Interviewer: What is the target, and where does the binder sit?

Designer: It is a Streptococcus N-acetyltransferase, and a 65-residue minibinder lies against two of its helices and nearby loops. The structures are computed, and every effect comes from a model's assessment of the interface, not from measurement.

Interviewer: The target sequence is: MPIRLIKASDNHVIARIIRQSLKAVGLDQPGTAYSDPQLDNLYEYYQGLSNAAYFVYEEDNQVLAGAGFGPVDASICELQKCYVDASYRRQGIAKLLLMHVESAAKESGYQSLYLESSSLLKEAVYFYQSIGFRRLEQALSNDQNHHLMDVWMIKEFKK

The binder, our first baseline, starts as: NPFDMDEYLRRLEENFDDFLDAAREYFGDDLEPEDLEEFVDRFEDFFNEEELERIKEVVREKLAQ

Co-folded model of the target and the binder:
């Protein structure tokens, strides 16, 4: 299985992937995940949360990507920090991580998956809509403080 | 719950105007076929090479009508 839970030894490489990904699209600034205080300690961060998890995609002993979820409320979780190493695109990794996160979130008892994105990423917004996310007119209240992210979407899981 | 690529492509075909609208937001209103193929390449985080080519085939078929 190329997808597994994050380990403490992954913290450095995941932080690098996230920062480089945000820099590549001009979102390397306050109000995005770039300035999150937990960014260099994601393993410890997720270890401290209930009903949350962070996963990495590993191939040939290299961590190439990561994605996770954390609570918004009892029924809604948020897709968090889904990023792929720029050198390993065109392998479908983000899609695989998203499907894994969605499955794990459902197993944890959530009914909906929320995400925040950017209007700078037209293709990502289109992709999320095509797999069942719908746009919201305002952000849901969460603890992330990503106020530069201007696209908010939610997907309700089917039973 | 594996990703259903056949269903994704079917929805793309049925809602092709939405795909064009997204591409216009990036490239402007005077889209050429090569702009649409470049727009498909921007989905490179989500799809592997074979899946990207299948999407391009649907786009080409829709443009040919």

In binder helix 2, Glu44 touches target Arg89 and Arg90, forming a salt bridge with Arg89. What would you expect from Glu44Asp?

Designer: Roughly unchanged predicted binding, so the baseline stays. Aspartate loses the bridge but keeps a backbone hydrogen bond with target Arg90, suggesting that this bridge is dispensable.

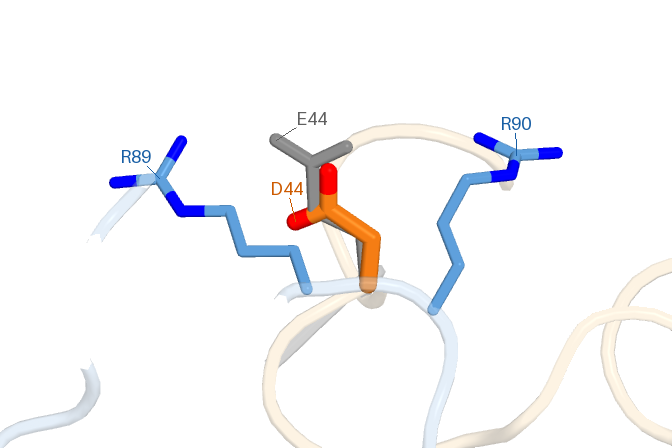
Glu44Asp beside target Arg89 and Arg90, with the old side chain gray, the new one orange and target residues blue. Each close-up shows one of several predicted models, with close polar atoms joined by dashes; the text goes by what most predictions agree on, which may be fewer bonds.

Interviewer: In the same helix, Phe39 rests against target Glu123. Is binding worse or better with Phe39Tyr?

Designer: Worse, the model predicts. Tyrosine only grazes target Lys122, Glu123 and Tyr126, and binder Glu25 loses its salt bridge to Lys122. The added hydroxyl may be hard to accommodate.

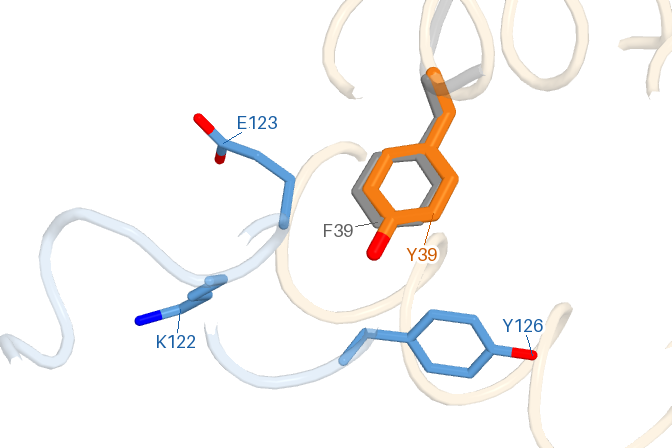
Phe39Tyr with target Lys122, Glu123 and Tyr126.

Interviewer: Could Phe39His, at that same contact, weaken the interaction?

Designer: Yes, it likely weakens it greatly. The model cannot place this variant reliably, but both substitutions suggest that the position prefers a nonpolar ring.

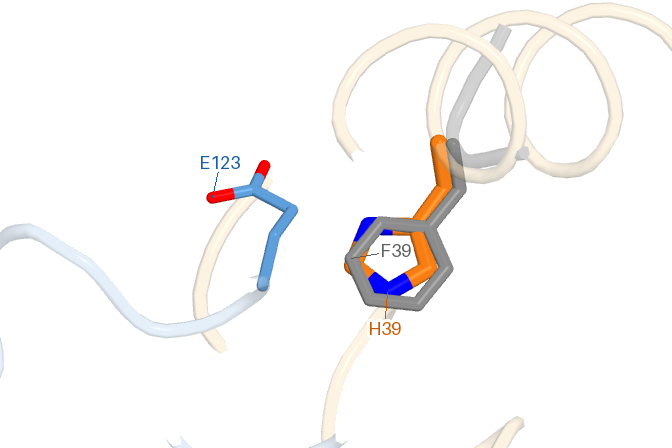
Phe39His with target Glu123.

Interviewer: Phe3, in the binder's opening loop, contacts target Lys95, Met99, Phe127 and Ile131. What should Phe3Glu do?

Designer: Expect much weaker binding. No dependable pose emerges, though a charge probably suits this largely hydrophobic patch poorly.

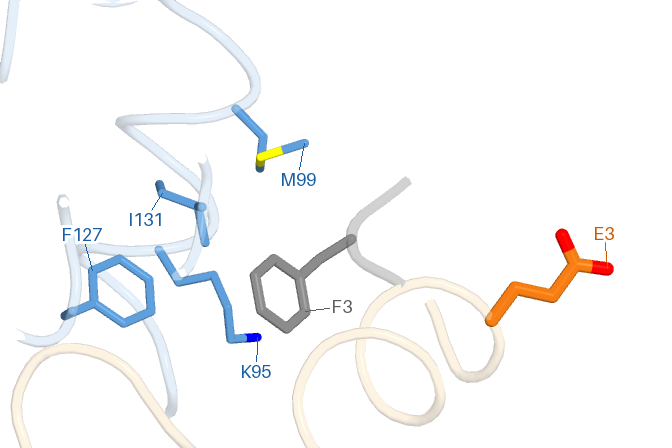
Phe3Glu laid onto the earlier design's pose, with target Lys95, Met99, Phe127 and Ile131.

Interviewer: Phe43 in binder helix 2 meets target Glu123, Tyr126 and Phe127. Is Phe43Met worse or better?

Designer: Better, by prediction, and it becomes the baseline. Methionine keeps the Glu123 and Tyr126 contacts, and binder Phe39 now reaches Tyr126 too, although binder Glu25 loses its salt bridge. A flexible chain may let the neighboring ring settle closer.

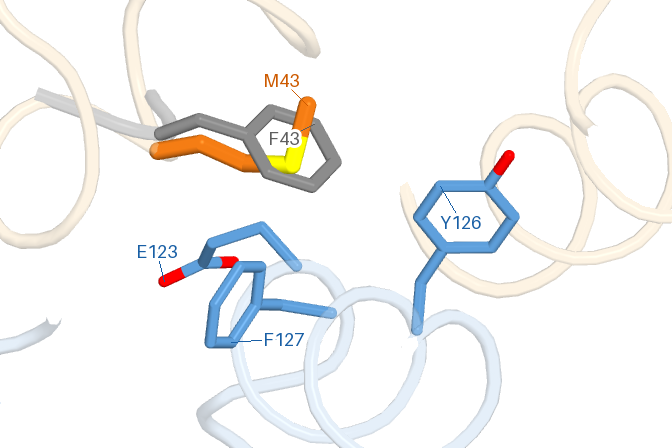
Phe43Met with target Glu123, Tyr126 and Phe127.

Interviewer: Nearby, binder Asp41 forms a salt bridge with target Arg90. Could Asp41Leu weaken the interaction?

Designer: Yes, weaker binding is predicted. Leucine only brushes Arg90, and binder Arg42 loses its bridge to target Glu123. The lost charge pairing is a plausible cause.

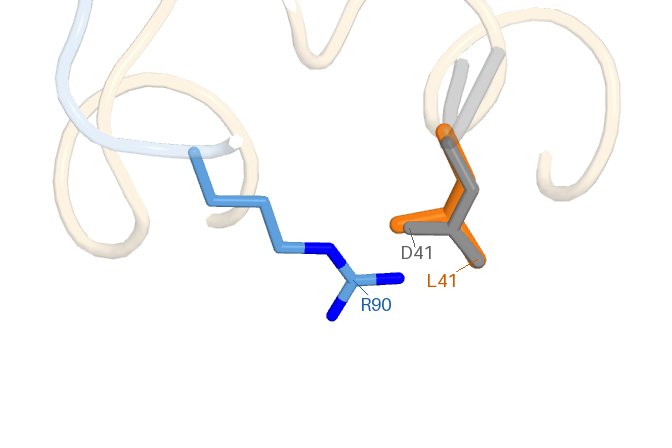
Asp41Leu with target Arg90.

Interviewer: Leu52 in binder helix 3 leans on target Arg90. What would you expect from Leu52Lys?

Designer: Expect weaker binding. Lysine finds no lasting contact, and Arg90 loses its bridge to binder Asp41 and its backbone hydrogen bonds to binder Glu44 and Glu49. Despite new contacts elsewhere, charge repulsion may loosen the hold on this loop.

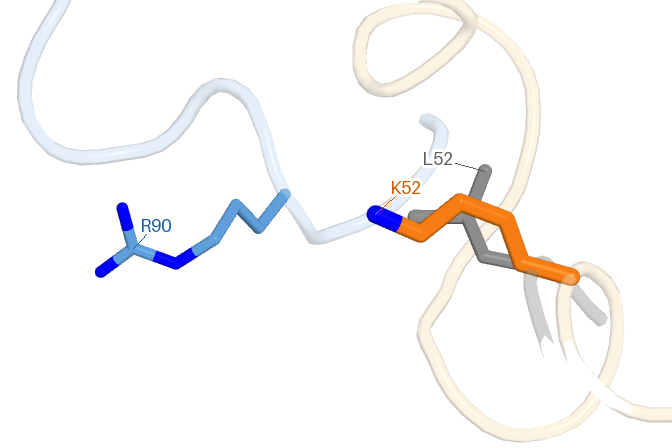
Leu52Lys with target Arg90.

Interviewer: Glu25 in binder helix 1 still touches target Lys122. Is binding worse or better with Glu25Trp?

Designer: Worse, as modelled. Tryptophan also touches Lys122, while binder Arg42 loses its bridge to target Glu123. The extra bulk apparently adds little, and it removes a negative charge beside a lysine.

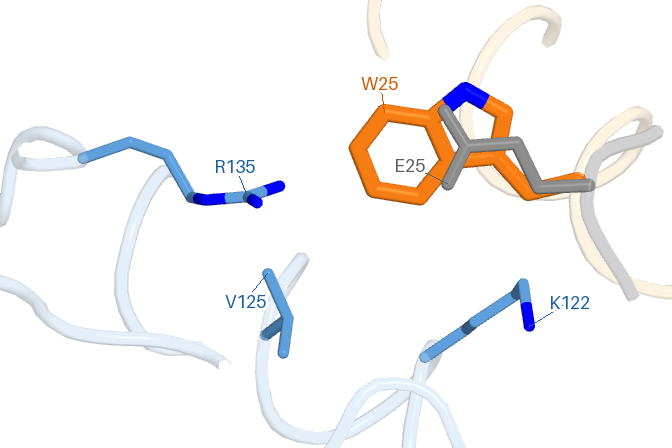
Glu25Trp with target Lys122, Val125 and Arg135.

Interviewer: Pro2, in the binder's opening loop, just skims target Met99. Could Pro2Gln weaken the interaction?

Designer: Unlikely; predicted binding stays similar, and the baseline keeps proline. Glutamine skims Met99 too, so the position seems peripheral.

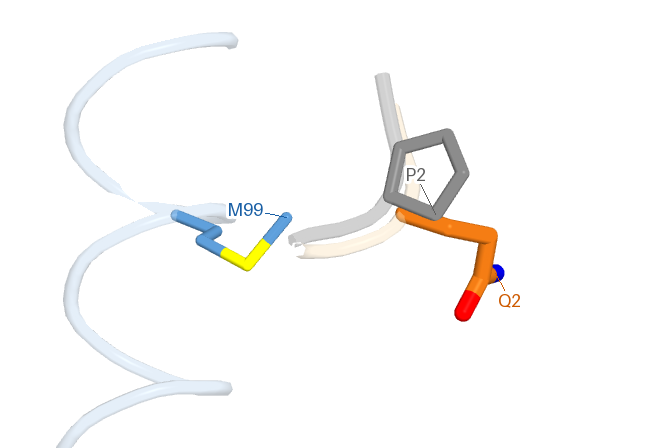
Pro2Gln with target Met99.

Interviewer: Leu12 in binder helix 1 hardly reaches target Tyr126. What would you expect from Leu12Tyr?

Designer: Expect stronger binding, probably, and this step joins the baseline. The new tyrosine lies against Tyr126, its longer aromatic side chain presumably closing a gap.

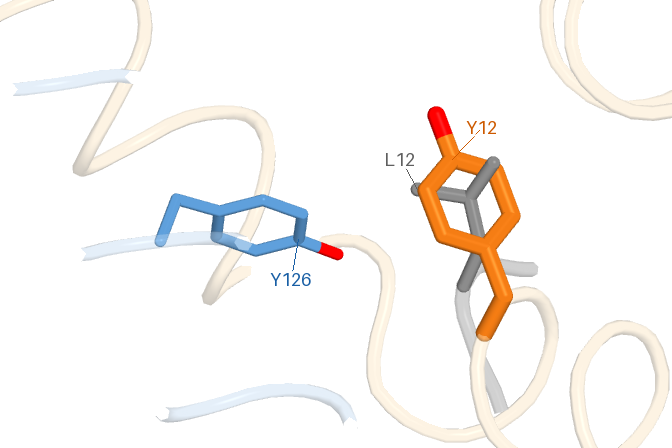
Leu12Tyr with target Tyr126.

Interviewer: Further along that helix, binder Tyr26 contacts target Lys122. Is Tyr26Arg worse or better?

Designer: Better in the prediction, so it is carried forward. Arginine keeps that contact, hydrogen-bonds to the backbone of target Leu120 and forms a salt bridge with target Glu123. Its long stem likely preserves the packing while its charged tip finds polar partners.

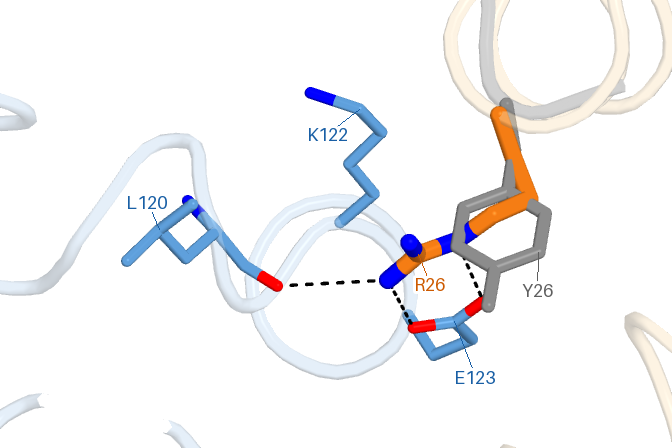
Tyr26Arg with target Leu120, Lys122 and Glu123.

Interviewer: Phe46 in binder helix 2 nestles among target Ala94, Ala124, Phe127 and Tyr128. Could Phe46Ile weaken the interaction?

Designer: Yes, the predicted loss is large. Of those partners, isoleucine retains only Phe127. The shorter, branched chain probably cannot fill the pocket.

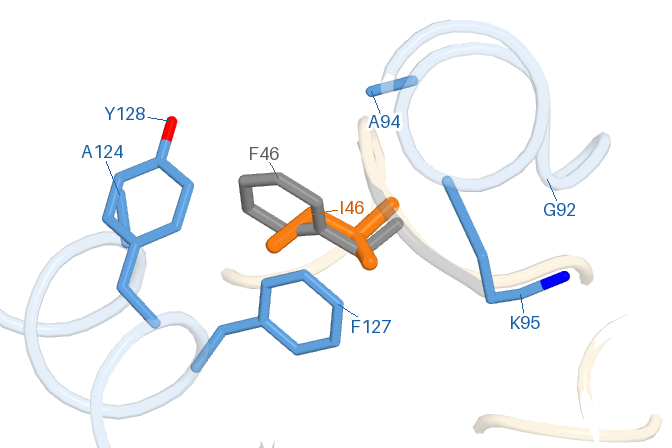
Phe46Ile with target Gly92, Ala94, Lys95, Ala124, Phe127 and Tyr128.

Interviewer: In this baseline, Tyr8 of binder helix 1 hydrogen-bonds to target Ser130 and rests on it and Ile131. What should Tyr8Asn do?

Designer: Expect far weaker binding. Asparagine makes only glancing contact with target Lys95 and Ile131, and gains at binder Phe3 and Arg11 do not compensate. It seems too short to supply either the hydrogen bond or the packing.

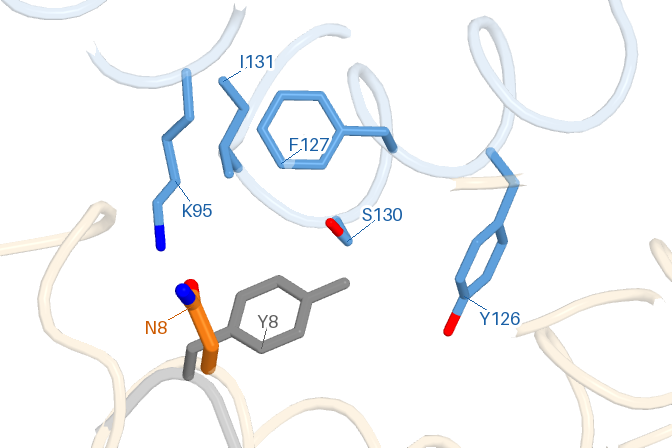
Tyr8Asn with target Lys95, Tyr126, Phe127, Ser130 and Ile131.

Interviewer: Back in the pocket around binder Phe46, is binding worse or better with Phe46Tyr?

Designer: Neither; it is predicted to be about the same, and phenylalanine stays. Tyrosine contacts target Ala94, Ala124 and Phe127, though not Tyr128. Set beside isoleucine, this suggests that the ring's shape and reach matter most.

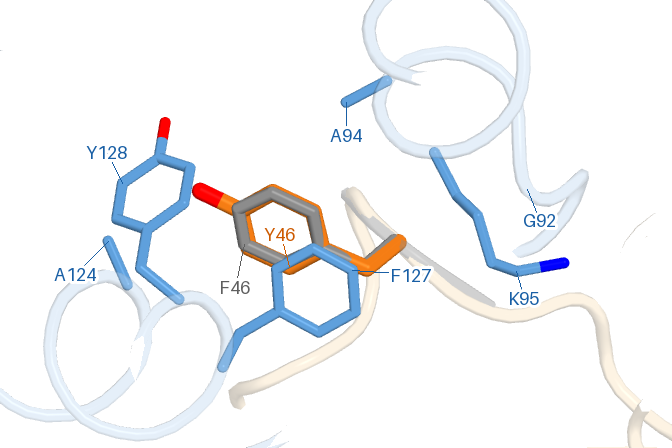
Phe46Tyr with target Gly92, Ala94, Lys95, Ala124, Phe127 and Tyr128.

Interviewer: Could Tyr8Trp, changing the binder ring at target Ser130 and Ile131, weaken the interaction?

Designer: Unlikely; modelled binding is similar, so the baseline stands. Tryptophan keeps the packing and hydrogen bond at Ser130, though the Ile131 contact and those of binder Tyr12 with target Tyr126 and binder Phe47 with target Lys95 drop away. A large aromatic hydrogen-bond donor appears sufficient.

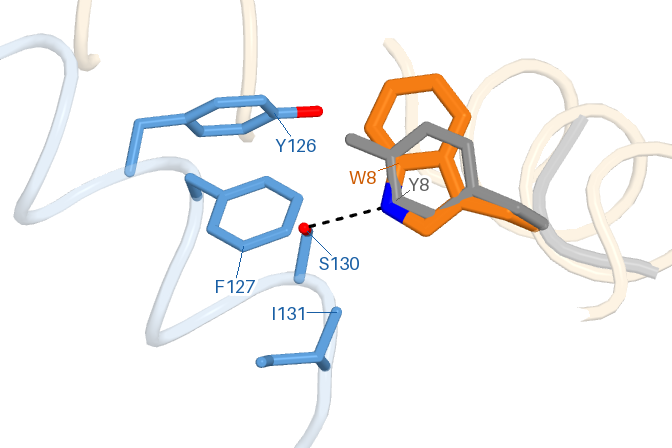
Tyr8Trp with target Tyr126, Phe127, Ser130 and Ile131.

Interviewer: Ala22 in binder helix 1 sits against target Tyr126. What would you expect from Ala22Met?

Designer: Expect weaker binding. Methionine touches target Lys122 as well as Tyr126, but binder Arg26 loses its hydrogen bond to target Leu120. Crowding may outweigh the contacts gained here and elsewhere.

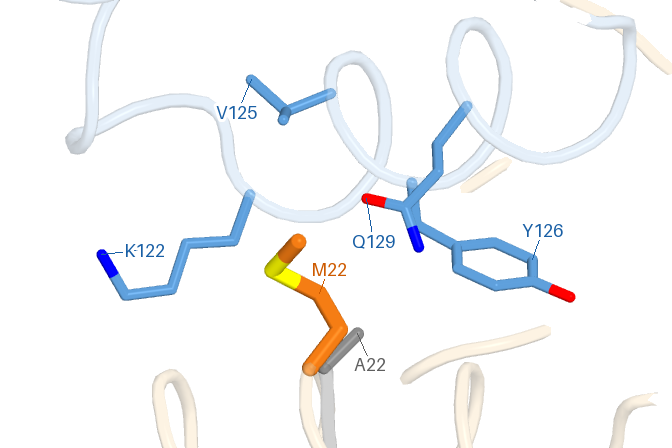
Ala22Met with target Lys122, Val125, Tyr126 and Gln129.

Interviewer: Which design comes out best overall?

Designer: The one with the mutations Leu12Tyr/Tyr26Arg/Phe43Met, which has a confidently modelled interface and is predicted to bind far better than the start. Its sequence is: NPFDMDEYLRRYEENFDDFLDAARERFGDDLEPEDLEEFVDRMEDFFNEEELERIKEVVREKLAQ

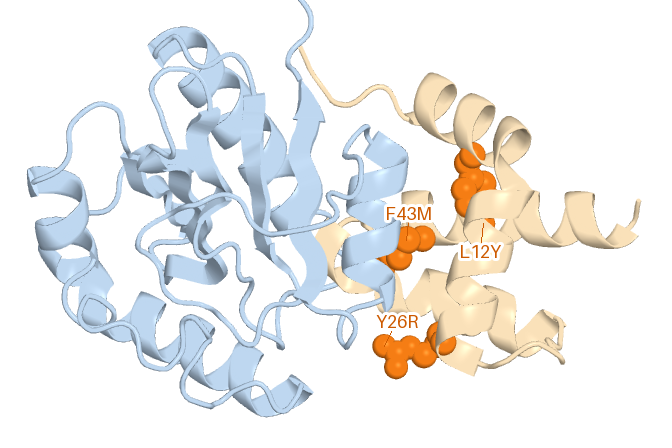
The final complex, with the target pale blue, the binder pale orange and the Leu12Tyr/Tyr26Arg/Phe43Met side chains as orange spheres.

Interviewer: So what does this target want from a binder?

Designer: The predictions favor aromatic anchors: phenylalanine at binder position 3 on the hydrophobic patch, tyrosine or tryptophan at 8 reaching target Ser130, and phenylalanine or tyrosine at 46 in the pocket by target Ala94 and Ala124. Around target Tyr126, they favor binder Tyr12, a small Ala22, a nonpolar Phe39 and a flexible Met43.

They also favor matched charges, with binder Arg26 facing target Glu123, binder Glu25 near target Lys122, and binder Asp41 paired with target Arg90, which binder Leu52 also supports. They argue against shrinking the rings at 8 and 46, putting an acid at 3 or a polar ring at 39, adding bulk at 22 or 25, removing the acid at 41, and placing a positive charge at 52 beside target Arg90.